Scientist: The target is a barstar (barnase inhibitor) superfamily protein from Rhodobacterales, possibly a single domain of it: MLRKVAIDCLAIQDWETFHDAFEQAFGFPGWYGRNLNAWIDCMTHLDEDGMSDFKALPDEIVILELSNANELKRIAPDILTATLEMTAFCNWRRAERGDPPLLLVSCYA

The starting binder is an antibody Fv: VH: QVQLVQSGAEVKKPGSSVKVSCKASGGTLSDDSISWVRQAPGQGLEWMGGIIPRYGEANYAQKFQGRVTITADESTSTAYMELSSLRSEDTAVYYCAREDYSLLGAMDIWGQGTMVTVSS VL: DIQMTQSPSTLSASVGDRVTITCRASRDIRNYLAWYQQKPGKAPKLLIYLADTLQSGVPSRFSGSGSGTEFTLTISSLQPDDFATYYCQQDLMLNELTFGGGTKVEIK

Predicted starting complex, target first:
């Protein structure tokens, strides 16, 4: 079962607005540290109770739709690259623990 | 094999700062995280924070937020930890450790430790 | 953050004994647990990761078990080289790694 979450990359210009966009989209917990390890923790565990407002159900895969990713590639290509790499790392973390992958990225850039 | 070599022991006065270095030899830091862990005499291990050298992004244990700064220079494969406003309670051995990407937060390689003594 | 509680804090045993050390997490951490050995004056050494996977070069007398909130480290036949302090560590939350308080194993 696929579940789509849209991130409008026009709202992202730096790491501060990166954290704003994802926190808003997923409802990260109030203790969200606004750093990359915190992002990885939240995104790795989207299927856990008590983490984020968003919760993926069993057998759901979350499609992360990065709209206007071409503009992010132009303005802050390092942030786009890191987003793709960290998403892959979240799935790798899960695979090494015997869990199914959770995230797919959909973008045109 | 990758080894983490730390800077030498330091004796500091209260109120000053200390900066400890951690250099990887025989490899690179770019694909792994580096953690800093301290141990006061006769006490347990205490995680202080870490850094992802590829992204230059550090995060800190809540207890140390505001007093510790962790940085990395990927080009020299060296991480740094600076602790400010030192007190006698900060007397400890400070370790750096590699979190292997494939071990997912387990620290498989440790530096030899740096003794920091804070006394007047 | 996730609190890790070890028991016992100190353990006395003879060479050849079966030794068991317990680690309890304040929440379900699945298998996100590592065990370390530390000898006096030395850096910690990774023994076990993923709760039950033995690190390369670690003697087979060491084993780990458990999942969720309760974990054990077992030394099947204690050797003189095993006199050390043992720590558990959770890595479910990379943003706030936490260690247990340690278990000192003393040889009688």
């Amino acid at each position: 079962m696929l579940r789509k979450v849209a991130i409008d990359c026009l709202a992202i210009q730096d790491w501060e607005t990166f954290h704003d966009a994802f926190e808003q989209a997923f409802g990260f917990p109030g203790w969200y540290g606004r750093n990359l390890n915190a992002w990885i923790d939240c995104m790795t565990h989207l299927d856990e109770d008590g983490m984020s407002d968003f919760k993926a159900l069993p057998d759901e895969i979350v499609i992360l739709e990065l709209s206007n990713a071409n503009e992010l590639k132009r303005i802050a290509p390092d942030i786009l690259t890191a987003t793709l790499e960290m998403t892959a790392f979240c799935n790798w973390r899960r695979a090494e623990r015997g869990d199914p992958p959770l995230l797919l990225v959909s973008c045109y850039a | 094999q990758v080894q983490l070599v730390q800077s030498g022991a330091e004796v500091k006065k209260p109120g000053s700062s200390v900066k400890v270095s951690c250099k990887a030899s025989g490899g690179t830091l770019s694909d792994d995280s580096i953690s800093w862990v301290r141990q006061a005499p006769g006490q347990g291990l205490e995680w202080m924070g870490g850094i992802i050298p590829r992204y230059g992004e550090a995060n800190y244990a809540q207890k140390f937020q505001g007093r510790v700064t962790i940085t990395a220079d990927e080009s020299t494969s060296t991480a740094y930890m600076e602790l400010s406003s030192l007190r006698s309670e900060d007397t400890a051995v400070y370790y750096c450790a590699r979190e292997d990407y494939s071990l997912l937060g387990a620290m498989d390689i440790w530096g030899q430790g740096t003794m920091v003594t804070v006394s007047s | 953050d996730i609190q890790m509680t070890q028991s016992p804090s100190t353990l006395s045993a003879s060479v050849g004994d079966r030794v068991t050390i317990t680690c309890r997490a304040s929440r379900d951490i699945r298998n996100y647990l590592a065990w370390y050995q530390q000898k006096p004056g030395k850096a910690p050494k990774l023994l076990i990761y993923l709760a039950d996977t033995l690190q390369s070069g670690v003697p087979s007398r060491f084993s780990g078990s458990g999942s969720g909130t309760e974990f054990t480290l077992t030394i099947s036949s204690l050797q003189p080289d095993d006199f050390a302090t043992y720590y558990c560590q959770q890595d479910l939350m990379l943003n706030e790694l936490t260690f247990g308080g340690g278990t000192k194993v003393e040889i009688k």

How does it sit?

Colleague: All structures and binding effects here are computed, not measured. Numbering runs sequentially along each chain, and residues without VH or VL belong to the target. VH CDR-H2 meets N35, L36, N37 and E85, while CDR-H3 lies against the helix carrying F89, W92 and R93. VL CDR-L3 reaches N37, D41, H45 and R93, and CDR-L1 touches E48 and R97.

Scientist: Give me a call on VL L50W+L94Y: keep, cut, or indifferent?

Colleague: Cut; predicted binding worsens greatly. VL L50, in CDR-L2, rests on R97, while VL L94, in CDR-L3, sits against N37 and R93 with a backbone hydrogen bond to D41. The variant cannot be placed reliably. Larger rings may crowd the interface, but either substitution could be responsible.

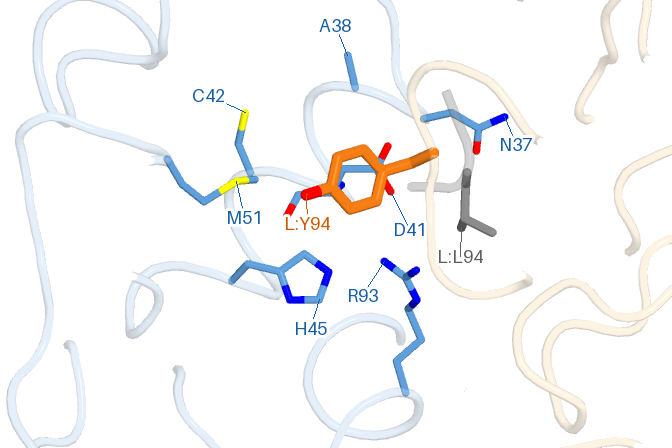
VL L94Y overlaid on the earlier pose, with the old side chain gray, the new one orange and target residues including N37, D41 and R93 blue. The close-ups each come from a single predicted structure, whose polar contacts are dashed; the text follows the consensus of the predictions, so the two can differ.

Scientist: How would you categorise VL R30H+M93R?

Colleague: Strongly affinity-enhancing, by prediction, so it becomes the current lead. In CDR-L1, VL H30 trades salt bridges with E48 and D99 for a hydrogen bond to E48 and packing on R97. VL R93 keeps methionine's contact with M51 but not those with W31 and D41. VL N31 and VL L50 pick up E96, and VL N31 also meets R97, while VH Y101 loses W92 and VL L92 loses its backbone bond to H45. A better fit around E96 and R97 may explain the gain, though neither substitution can be credited alone.

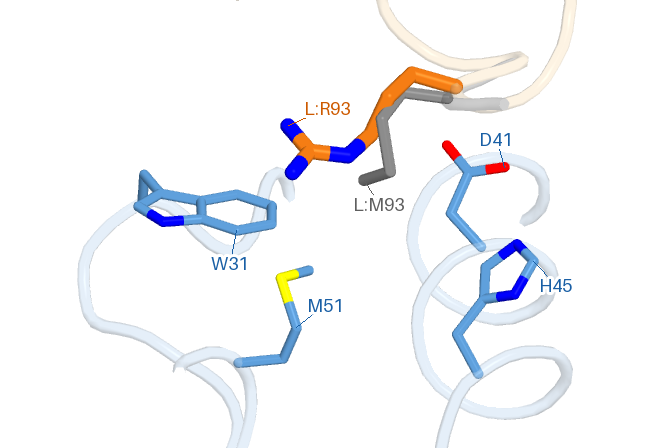
VL M93R with target W31, D41, H45 and M51.

Scientist: What would you anticipate from VL L94N?

Colleague: A steep predicted decline. In the current lead, this leucine nestles against N37, F89 and target R93. With asparagine, no dependable pose emerges. The two are similar in size, so the spot probably needs a nonpolar side chain.

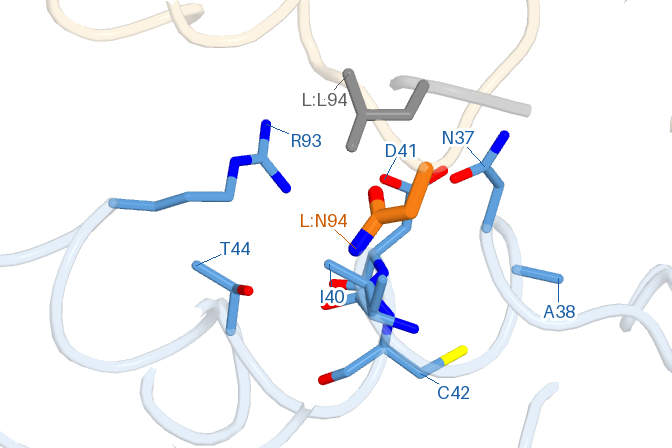
VL L94N overlaid on the earlier pose, with target residues including N37, D41 and R93.

Scientist: Briefly, how does VH Y101H change binding?

Colleague: It leaves predicted binding about as it is, so the current lead stands. Tyrosine in CDR-H3 leans on F89, and histidine's smaller ring does the same.

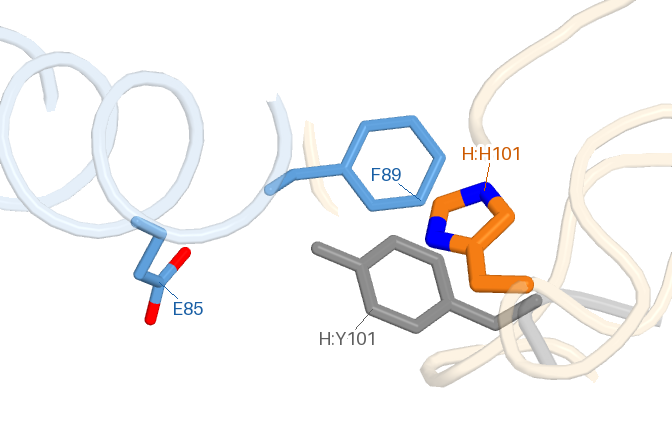
VH Y101H with target E85 and F89.

Scientist: And what does VH Y101D do to affinity?

Colleague: It leaves expected affinity essentially alone, and tyrosine stays. Aspartate only grazes F89 and W92, which suggests that the ring contact contributes little.

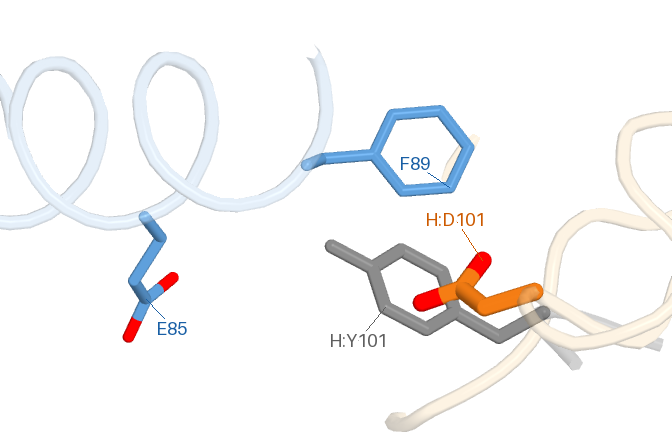
VH Y101D with target E85 and F89.

Scientist: In what direction, if any, does VL L92Y move binding?

Colleague: Upward, in the prediction, making this the current lead. The CDR-L3 tyrosine keeps leucine's packing on H45 and its backbone bond to target R93, and also lies against E48 and hydrogen-bonds to it. VH E57 gains a bond to the L36 backbone too. A ring with a polar tip seems well suited to this histidine and glutamate pair.

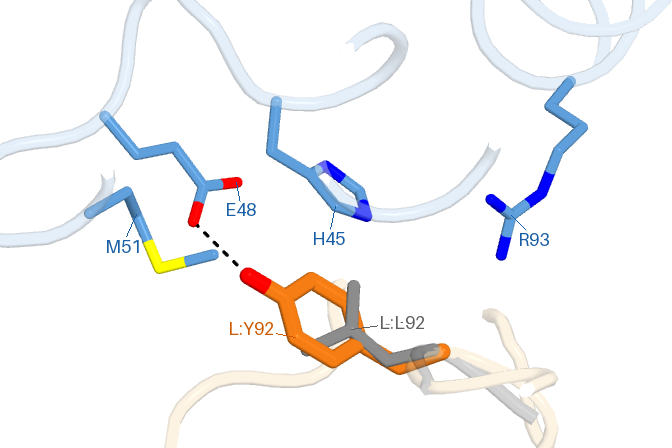
VL L92Y with target H45, E48, M51 and R93.

Scientist: Your call on VL N95S?

Colleague: Keep; modelled binding improves, and it joins the current lead. Serine gives up asparagine's hydrogen bond to N35 but still touches N37 and A38. It holds the backbone bond to D41 and adds another from its side chain. The short hydroxyl is probably better placed to pair with that carboxylate.

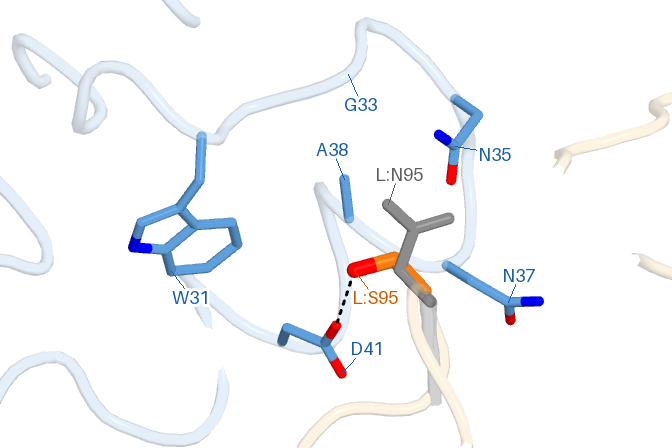
VL N95S with target residues including N35, N37, A38 and D41.

Scientist: Which category does VH Y101R+L103S fall into?

Colleague: Affinity-neutral, as predicted, so neither is carried forward. Arginine rests on F89 as tyrosine does, and VH position 103 makes no lasting target contact as leucine or serine. VH position 101 appears tolerant of either charge.

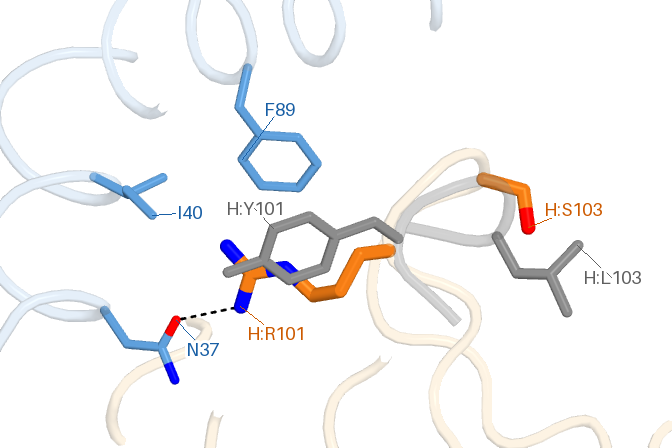
VH Y101R+L103S with target N37, I40 and F89.

Scientist: What should I expect from VL Y92R?

Colleague: A decline in computed binding, so tyrosine remains. Arginine keeps the H45 contact and the backbone bond, and forms a salt bridge with E48. However, tyrosine's packing on E48 goes, as does the salt bridge from VL R27 to E48. The new charge may merely displace an existing partner while sacrificing the ring.

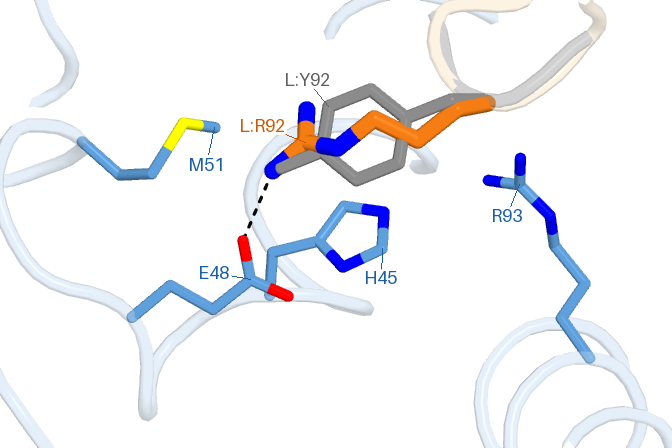
VL Y92R with target H45, E48, M51 and R93.

Scientist: What is the effect of VH N59S+D91A, the second being in VL?

Colleague: Predicted binding stays much the same, and the current lead is unchanged. Like asparagine, VH S59 touches N35 and hydrogen-bonds to N37. VL D91 is by now bonding to target R93 only through the backbone, which alanine preserves. VL Y32 gains a hydrogen bond to R97, with no evident net benefit.

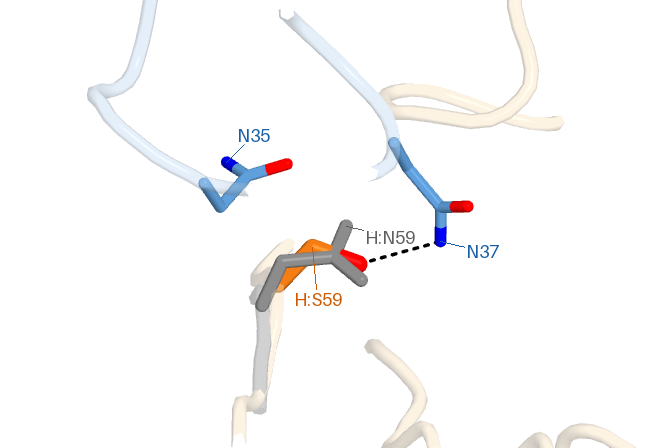
VH N59S with target N35 and N37.

Scientist: What does VL Y32P do to affinity?

Colleague: It is predicted to reduce it, so we pass. This CDR-L1 tyrosine lies against target R93 and R97 and hydrogen-bonds to the R93 backbone. Proline retains only the R97 contact. The bonds from VL N31 to E96 and from VL D91 to target R93 also disappear, so the tyrosine may help position its neighbours, or proline may distort the loop.

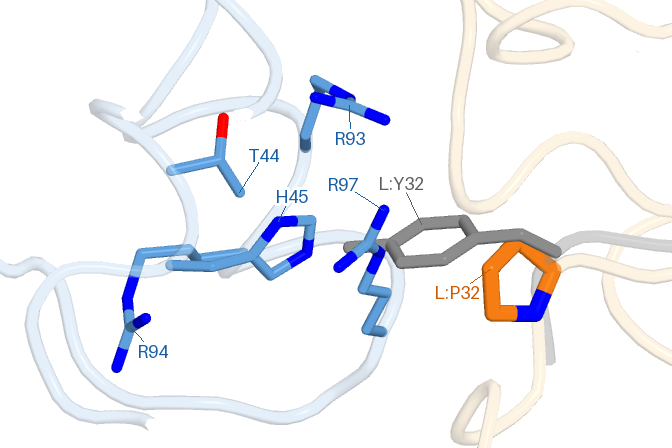
VL Y32P with target residues including H45, R93 and R97.

Scientist: Which way does VH S102M move binding?

Colleague: Neither way; the prediction stays about level, and serine stays too. In CDR-H3, serine merely brushes W92, whereas methionine settles against it. Extra contact there apparently buys little.

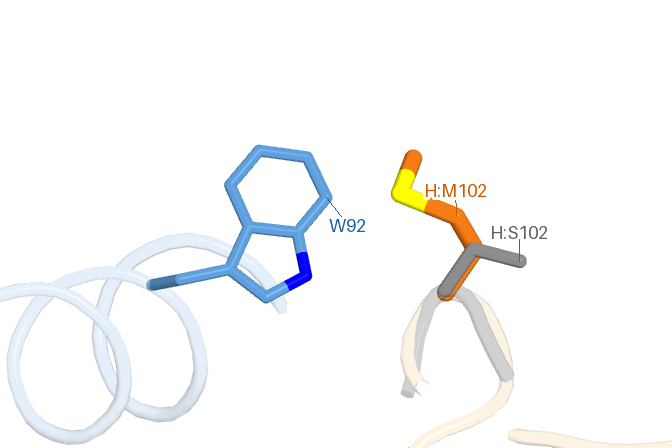
VH S102M with target W92.

Scientist: Keep, cut, or indifferent on VH L104Y + VL L94F?

Colleague: Cut; expected binding worsens. VH Y104 keeps F89 and E96 and adds hydrogen bonds to W92 and E96, but loses leucine's packing on target R93. VL F94 retains its leucine's contacts and adds F89. The contacts don't readily explain the drop. Two larger rings near F89 might strain the fit, but this step cannot separate them.

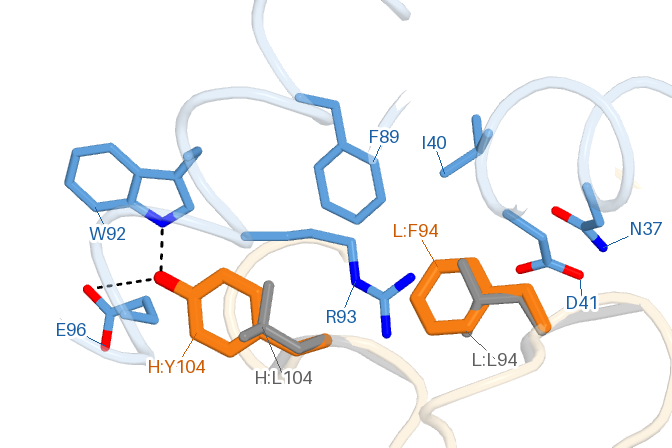
VH L104Y + VL L94F with target residues including N37, F89, W92, R93 and E96.

Scientist: How do you classify VL L50R?

Colleague: Affinity-neutral in the modelling, so the current lead holds. Arginine keeps leucine's contact with E96 and adds a salt bridge. That pairing may only just repay the cost of shedding water from both charges.

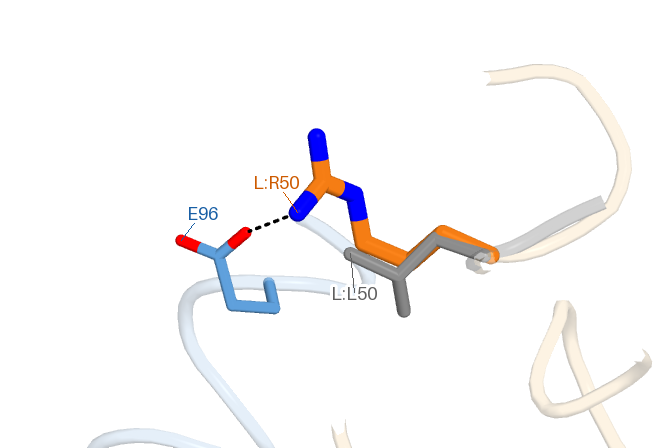
VL L50R with target E96.

Scientist: What outcome would you anticipate for VL Y92G?

Colleague: A large predicted decline, so it is dropped. Tyrosine's contacts with H45, E48 and target R93 vanish, and the binder shifts. VL R27 and VL L94 now touch W31, and VL Y32 bonds to H45. Meanwhile VH N59 loses its bond to N37, VH L104 leaves E96, and VL R27 releases E48. The side chain here seems to anchor the whole pose, and glycine may also loosen the loop.

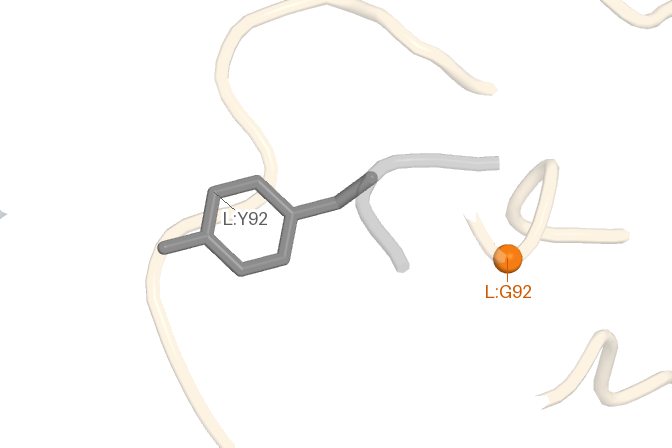
VL Y92G, with the earlier binder overlaid on the variant's pose and no target residues drawn.

Scientist: Where does that leave the design?

Colleague: The best overall carries VL R30H+L92Y+M93R+N95S. It has a confidently modelled interface and is predicted to bind far better than the start: VH: QVQLVQSGAEVKKPGSSVKVSCKASGGTLSDDSISWVRQAPGQGLEWMGGIIPRYGEANYAQKFQGRVTITADESTSTAYMELSSLRSEDTAVYYCAREDYSLLGAMDIWGQGTMVTVSS VL: DIQMTQSPSTLSASVGDRVTITCRASRDIHNYLAWYQQKPGKAPKLLIYLADTLQSGVPSRFSGSGSGTEFTLTISSLQPDDFATYYCQQDYRLSELTFGGGTKVEIK

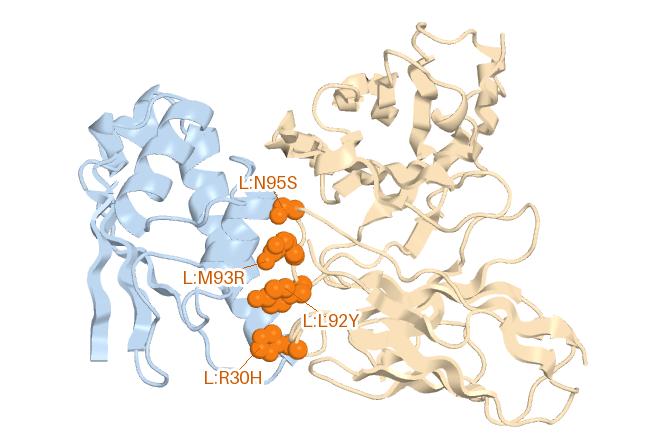
The whole final complex, with the target pale blue, the binder pale orange and the side chains that differ from the start as orange spheres.

Scientist: So what does this target want from a binder?

Colleague: The predictions favor a firm hold through CDR-L3: a hydroxyl-bearing ring at VL 92 against H45 and E48, leucine at VL 94 between N37 and target R93, and a small hydrogen-bond donor at VL 95 for D41. They also favor tyrosine at VL 32 against target R93 and R97, and VL H30 with VL R93 as a pair. VH R54 and VH Y55 hold E85 in both the starting and final designs, though neither is varied.

VH 101 looks permissive, and neither added packing on W92 from VH 102 nor a salt bridge to E96 from VL 50 brings a clear predicted gain. Avoid asparagine at VL 94, glycine or arginine at VL 92, and proline at VL 32. Be wary of aromatic rings at VL 94 too, although these only appear alongside another enlarged side chain, at VL 50 or VH 104.